The target was a polymerase nucleotidyl transferase domain-containing protein from Clostridia. Its modelled binding site brought together the N-terminal helix, a strand near the C-terminus and neighbouring segments, including the ends of the chain.

Target sequence: MENYAEVFEKLIPGLLNIFHDSVSSIILYGSVARGTQTSESDVDIAVIVNGYTKTMHDTMTDFVVDLELKYNKVLSVLLIDYDKFKEWENVMPFYKNVKKEGIQLWPAA

The binder was a nanobody (VHH) with this starting sequence: EVQLVESGGGLVKPGGSLRLSCAASGRTSGILFMAWFRQAPGKEREFVSAIFLTITPYYADSVKGRFTISRDNAKNSLYLQMNSLRAEDTAVYYCAAANLVRYPDRPEEYAYWGQGTLVTVSS

Residues are numbered sequentially along each chain, without an antibody numbering scheme. Every effect described here rests on a model's assessment of a predicted interface, so structures and outcomes alike were computed, not measured.

## Mutant 1: I55V

The CDR2 mutation I55V lowered predicted affinity relative to the starting design. Valine keeps the branched, nonpolar character of isoleucine but is one carbon shorter, so reach may have mattered. Neither nanobody was placed reliably on the target, however, and no lost contact could be identified.

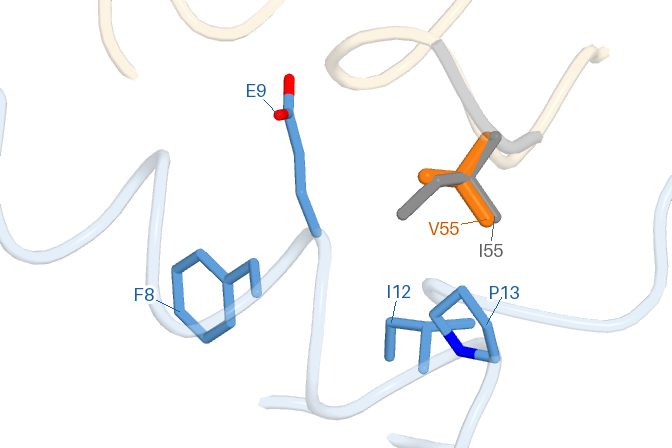
Binder mutation I55V with target Phe8, Glu9, Ile12 and Pro13; in the close-ups, the old side chain is gray, the new one orange and target residues blue. In every panel, a dashed line is a polar contact in that particular model; the text follows the consensus of the predictions, so the two can differ.

## Mutant 2: L53H and R102H

Combining L53H in CDR2 with R102H in CDR3 gave lower predicted affinity than the start. Histidine replaced both a nonpolar side chain and a long, positively charged one. With the binding geometry uncertain before and after, this mutant could not show which replacement was responsible.

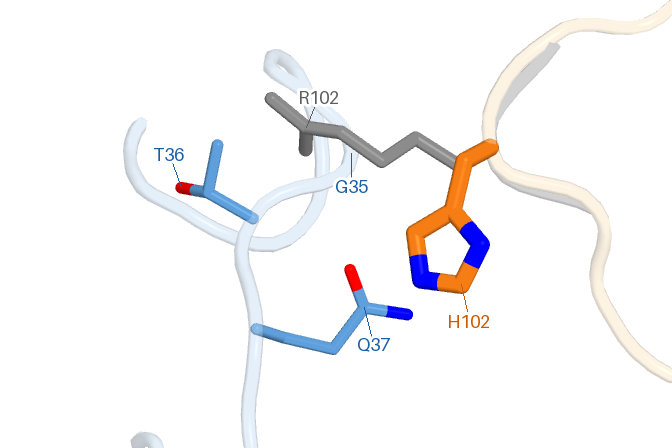
Binder mutation R102H with target Gly35, Thr36 and Gln37, the old binder superimposed on the new pose.

## Mutant 3: F52L

With F52L in CDR2, predicted affinity fell below that of the starting design. Leucine preserves hydrophobicity but lacks the broad, flat ring of phenylalanine. This suggested that size or aromatic shape mattered at binder position 52, although neither model was reliable enough to show how.

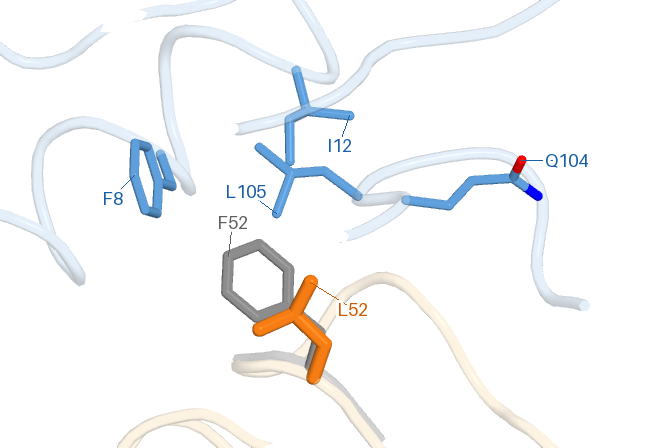
Binder mutation F52L with target Phe8, Ile12, Gln104 and Leu105.

## Mutant 4: F52L and P57S

Pairing F52L with P57S, also in CDR2, reduced predicted affinity compared with the start. Serine frees a backbone that proline constrains, but no dependable contacts were available to interpret that change. Because F52L was unfavorable alone, the loss could not be assigned to P57S.

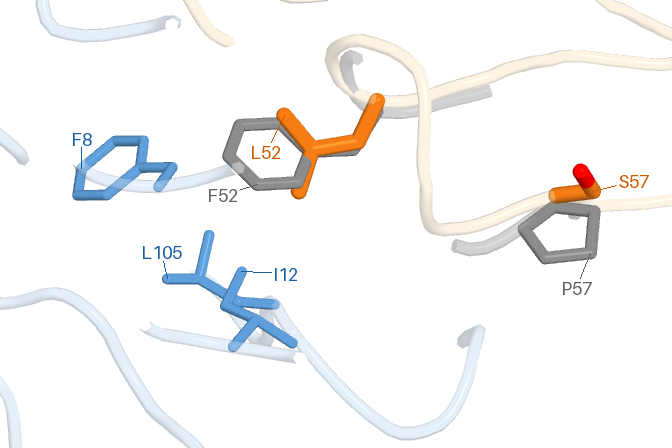
Binder mutations F52L and P57S with target Phe8, Ile12 and Leu105.

## Mutant 5: T54R

The CDR2 mutation T54R left predicted affinity about the same. Exchanging a small hydroxyl-bearing side chain for a long cationic one is a substantial change, so the position appeared to have some tolerance. Its contacts were uncertain in both models, and the start remained the best design so far.

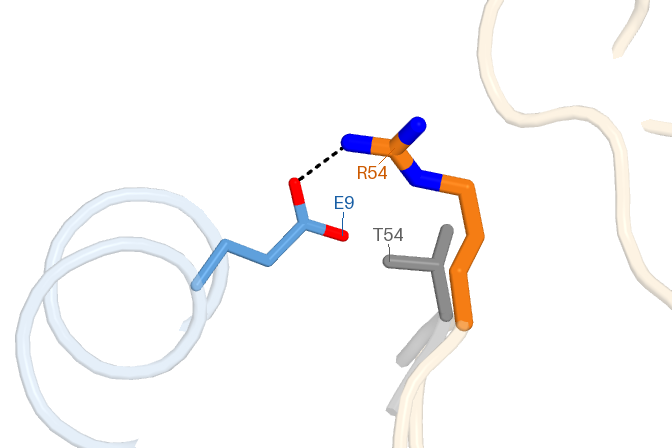
Binder mutation T54R with target Glu9.

## Mutant 6: T56M

Introducing T56M into CDR2 led to lower predicted affinity. Methionine is longer and more flexible than threonine and has no hydroxyl for hydrogen bonding. Any of these differences could have contributed, and the uncertain placement of both nanobodies left the cause open.

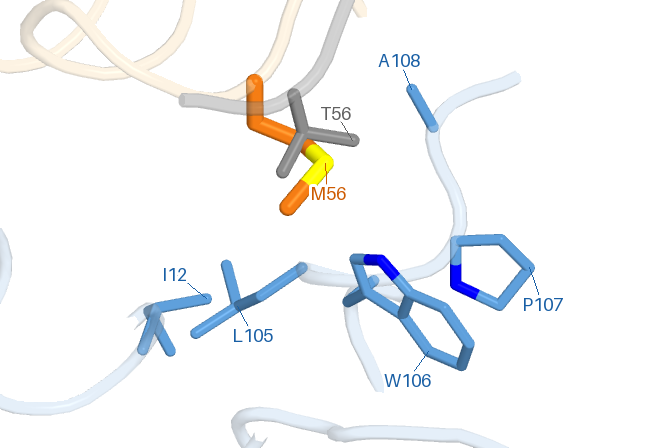
Binder mutation T56M with target Ile12, Leu105, Trp106, Pro107 and Ala108.

## Mutant 7: L53H

On its own, L53H had lower predicted affinity than the start. This CDR2 mutation was therefore unfavorable even without R102H, its partner in mutant 2. A preference for nonpolar leucine over the more polar imidazole was a reasonable inference, though no trustworthy pose supported it.

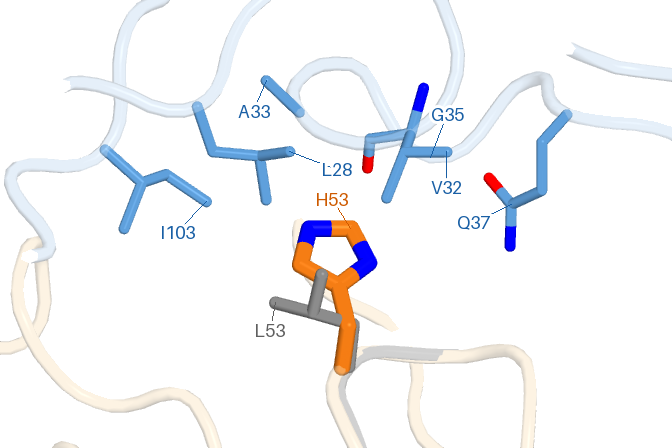
Binder mutation L53H with target Leu28, Val32, Ala33, Gly35, Gln37 and Ile103, the old binder superimposed on the new pose.

## Mutant 8: T56F

For T56F in CDR2, predicted affinity was lower, and the binding geometry stayed unresolved. Phenylalanine and methionine both add nonpolar bulk and remove the hydroxyl. Their shared outcome suggested that binder position 56 suited a small side chain, a hydrogen-bonding one, or both.

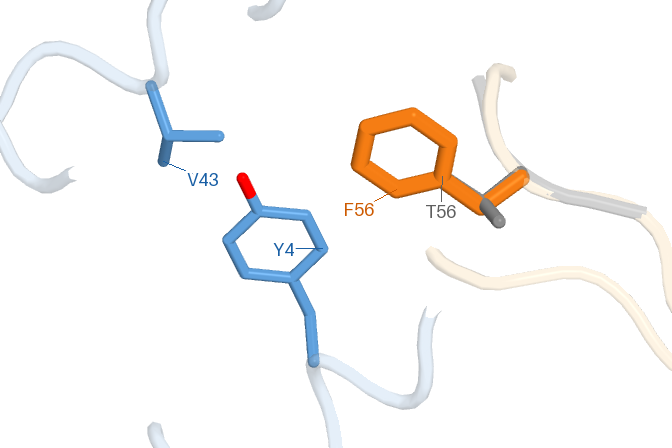
Binder mutation T56F with target Tyr4 and Val43, the old binder superimposed on the new pose.

## Mutant 9: S29N and R102Y

Together, S29N in CDR1 and R102Y in CDR3 decreased predicted affinity. The first exchanged a hydroxyl for a larger amide, and the second replaced a positive charge with an aromatic ring. Their effects could not be separated or tied to reliable contacts, and the starting design was retained.

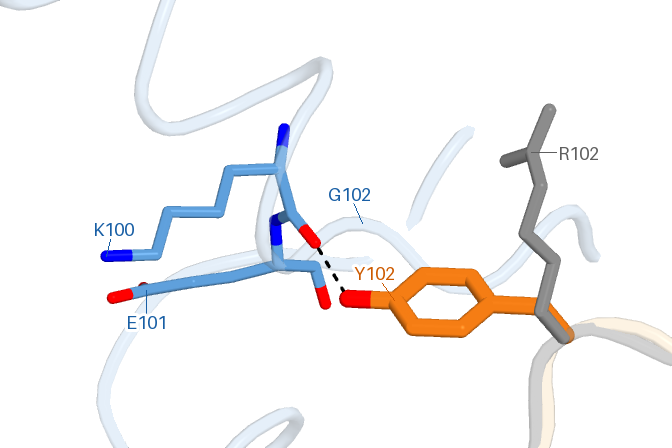
Binder mutation R102Y with target Lys100, Glu101 and Gly102, the old binder superimposed on the new pose.

## Mutant 10: Y58W

The CDR2 mutation Y58W gave much higher predicted affinity than the start. Whereas the Tyr58 nanobody had no well-defined position on the target, the mutant was placed with confidence, and its Trp58 rested against target Ala108 in the C-terminal loop.

The larger indole ring may have covered the small nonpolar alanine more effectively and helped settle CDR2 against the target. That remained an inference, since the contacts of tyrosine were unknown. This mutant became the best design so far, and Y58W was carried forward.

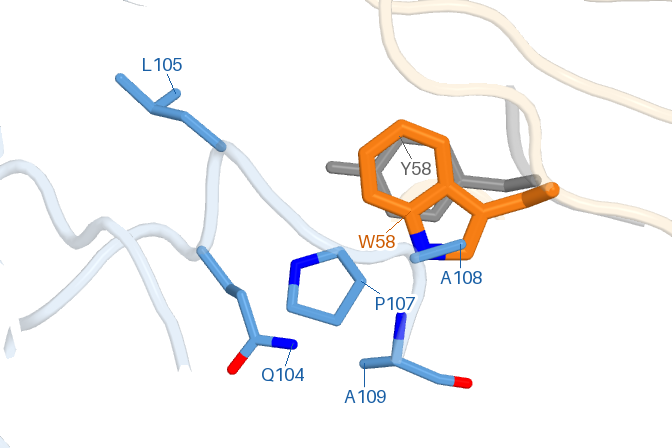
Binder mutation Y58W with target Gln104, Leu105, Pro107, Ala108 and Ala109.

## Mutant 11: S29D and L32F

Adding the CDR1 mutations S29D and L32F to the Y58W design raised predicted affinity. Binder Leu32 had contacted target Ala5, whereas Phe32 reached Met1, Ala5 and Phe8, a nonpolar patch at the target's N-terminus and first helix. Binder Ser29 had only grazed target Met1 and Glu2, and Asp29 put a negative charge near that of Glu2, a potentially repulsive arrangement.

Contacts also shifted elsewhere. Binder Phe33 gained packing against target Ile103, while binder Ile55 lost contact with target Pro13 and binder Leu100 with target Val32. Binder Arg102 gave up a hydrogen bond to the backbone of target Ala33.

Broader packing by Phe32 was a plausible source of the gain, but neither mutation was tested alone. Both were carried forward.

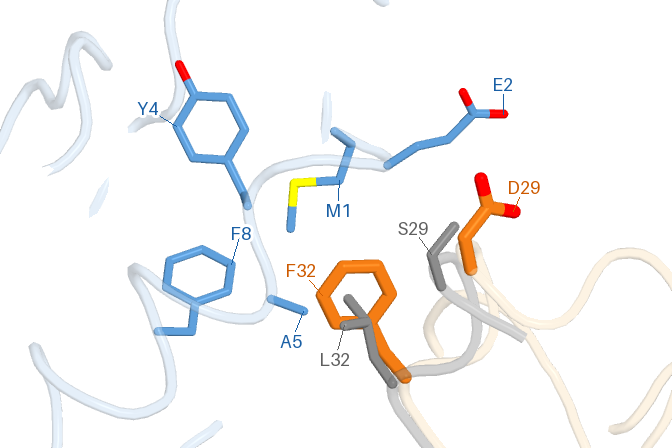
Binder mutations L32F and S29D with target Met1, Glu2, Tyr4, Ala5 and Phe8.

## Mutant 12: I55V and R102P

With I55V in CDR2 and R102P in CDR3, predicted affinity was far lower than for the best design so far. Binder Ile55 had lain against target Glu9 and Ile12. Binder Arg102 had contacted target Glu101 and hydrogen-bonded to the backbone of target Gly102. The mutant could no longer be positioned reliably.

Proline cannot donate that hydrogen bond and may also have reshaped CDR3. However, I55V had been unfavorable alone in the starting design, so both mutations may have contributed. Neither was kept.

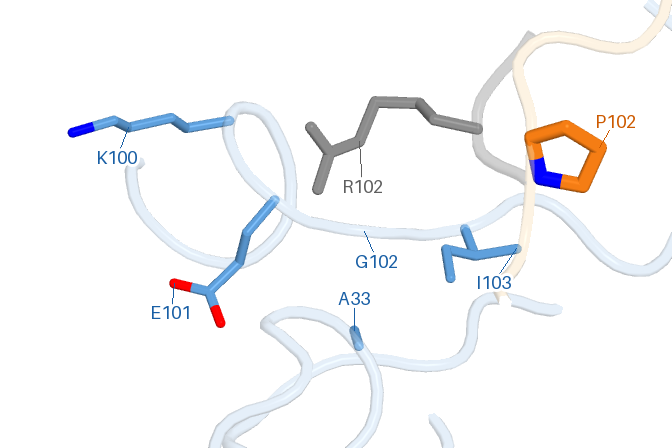
Binder mutation R102P with target Ala33, Lys100, Glu101, Gly102 and Ile103, the mutant superimposed on the earlier design's pose.

## Mutant 13: V101A

The CDR3 mutation V101A resulted in higher predicted affinity. Valine and alanine each made only marginal contact with target Ile103, so their own contacts did not explain the gain. The adjacent binder residue, Arg102, did acquire packing against Ile103. Removing the branched valine side chain may have let the loop seat that arginine more closely. V101A joined Y58W, S29D and L32F in the best design so far.

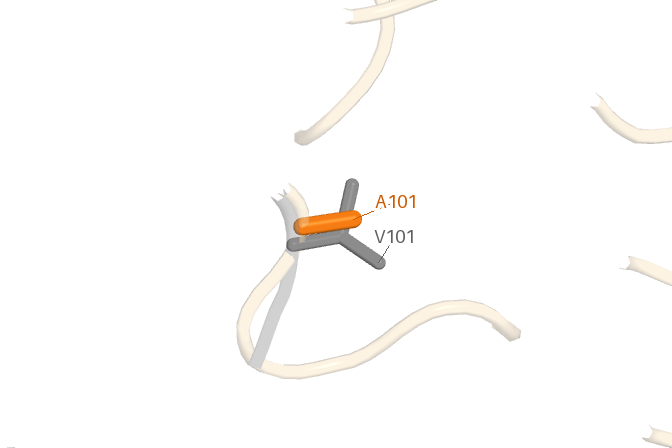
Binder mutation V101A, with no target residue near enough to be drawn.

## Mutant 14: R102F

R102F in CDR3 sharply lowered predicted affinity. Binder Arg102 had hydrogen-bonded to the backbone of target Lys99, Lys100 and Gly102 while lying against Glu101 and Ile103. With phenylalanine, the pose became uncertain.

The target leaves a helix here, and helix ends commonly expose backbone carbonyls that suit the donors and positive charge of arginine. Phenylalanine offers packing surface but no side-chain donor, which probably contributed to the loss. Arg102 was retained.

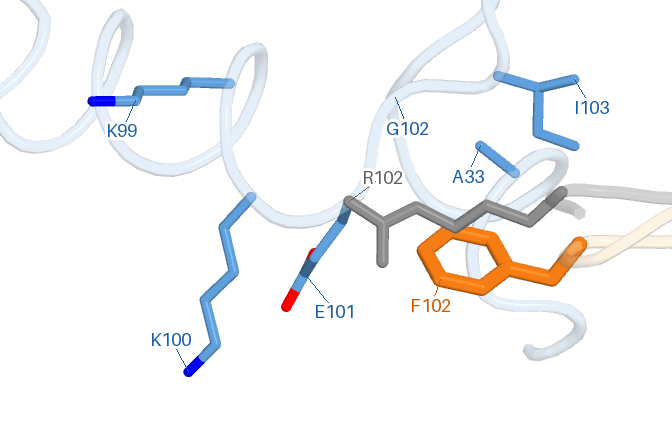
Binder mutation R102F with target Ala33, Lys99, Lys100, Glu101, Gly102 and Ile103.

## Mutant 15: R102S

The R102S mutant had much lower predicted affinity than the best design so far. Its placement was unreliable, so no replacement for the arginine's backbone hydrogen bonds and packing could be identified. Serine can donate a hydrogen bond but was probably too short to reach the same partners. Taken with R102F, this suggested that neither bulk nor polarity alone was enough, and the mutation was dropped.

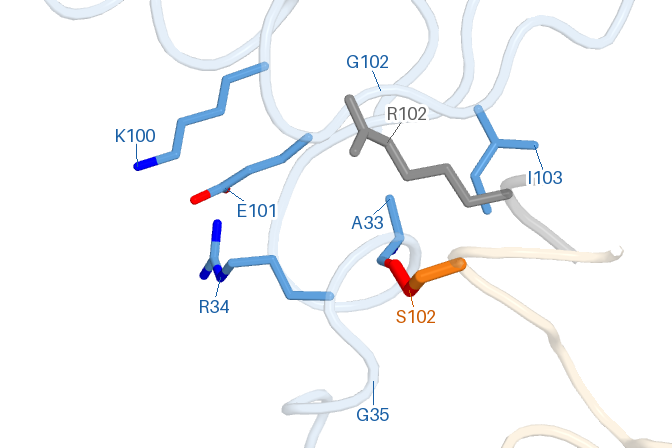
Binder mutation R102S with target Ala33, Arg34, Gly35, Lys100, Glu101, Gly102 and Ile103.

## Mutant 16: L53N

L53N in CDR2 caused a large fall in predicted affinity. Binder Leu53 had nestled against Ala5, Phe8 and Glu9 on the target's N-terminal helix, whereas the mutant had no dependable pose. Asparagine is roughly similar in shape, but its amide is costly to bury without hydrogen-bonding partners. As with L53H, the outcome suggested a need for a nonpolar side chain, and leucine was kept.

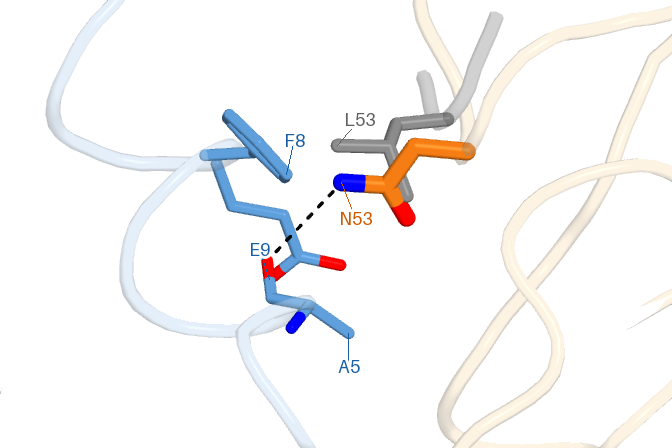
Binder mutation L53N with target Ala5, Phe8 and Glu9.

## The resulting design

Mutant 13, carrying S29D, L32F, Y58W and V101A, was the best design overall. Its predicted affinity was much higher than that of the start, and its interface was modelled with confidence.

Final sequence: EVQLVESGGGLVKPGGSLRLSCAASGRTDGIFFMAWFRQAPGKEREFVSAIFLTITPWYADSVKGRFTISRDNAKNSLYLQMNSLRAEDTAVYYCAAANLARYPDRPEEYAYWGQGTLVTVSS

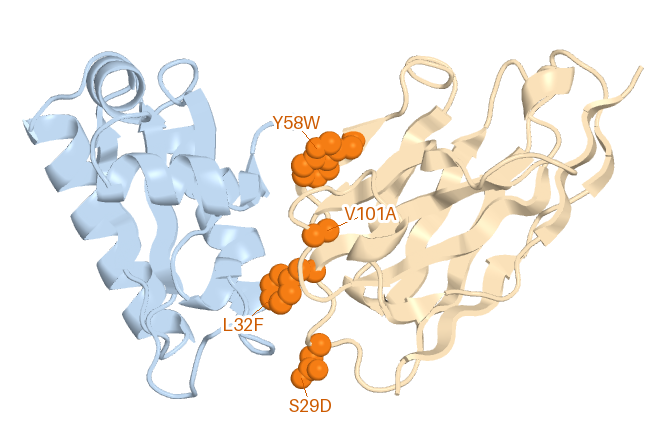
The whole final complex, with the target pale blue, the binder pale orange and the side chains that differ from the start as orange spheres.

## What the predictions favored

Along the target's N-terminal helix, the predictions favored sizeable nonpolar side chains. Binder Phe32 covered target Met1, Tyr4, Ala5 and Phe8, while binder Leu53 and Ile55 continued along the helix. Binder Phe52 bridged target Phe8 and Ile12 to Leu105 in the strand. The evidence for Phe32 came only in combination with Asp29, which lay against target Glu2 and had no demonstrated benefit of its own. Target Glu9 formed hydrogen bonds with binder Thr54 and framework Asn73, although arginine had been tolerated at position 54 in the starting design.

Toward the target's C-terminus, the favored binder residues were a large aromatic Trp58 against target Ala108 and a small Thr56 hydrogen-bonded to the backbone of target Leu105. In CDR3, the predictions favored a small Ala101 beside Arg102, whose long side chain reached the backbone of target Lys99, Lys100 and Gly102. Binder Phe33 and Leu100 added packing on target Ile103 but were never varied.

The changes to avoid in the binder, according to these predictions, were polar residues at position 53, smaller side chains at 52 and 55, nonpolar bulk at 56, and replacement of the arginine at 102.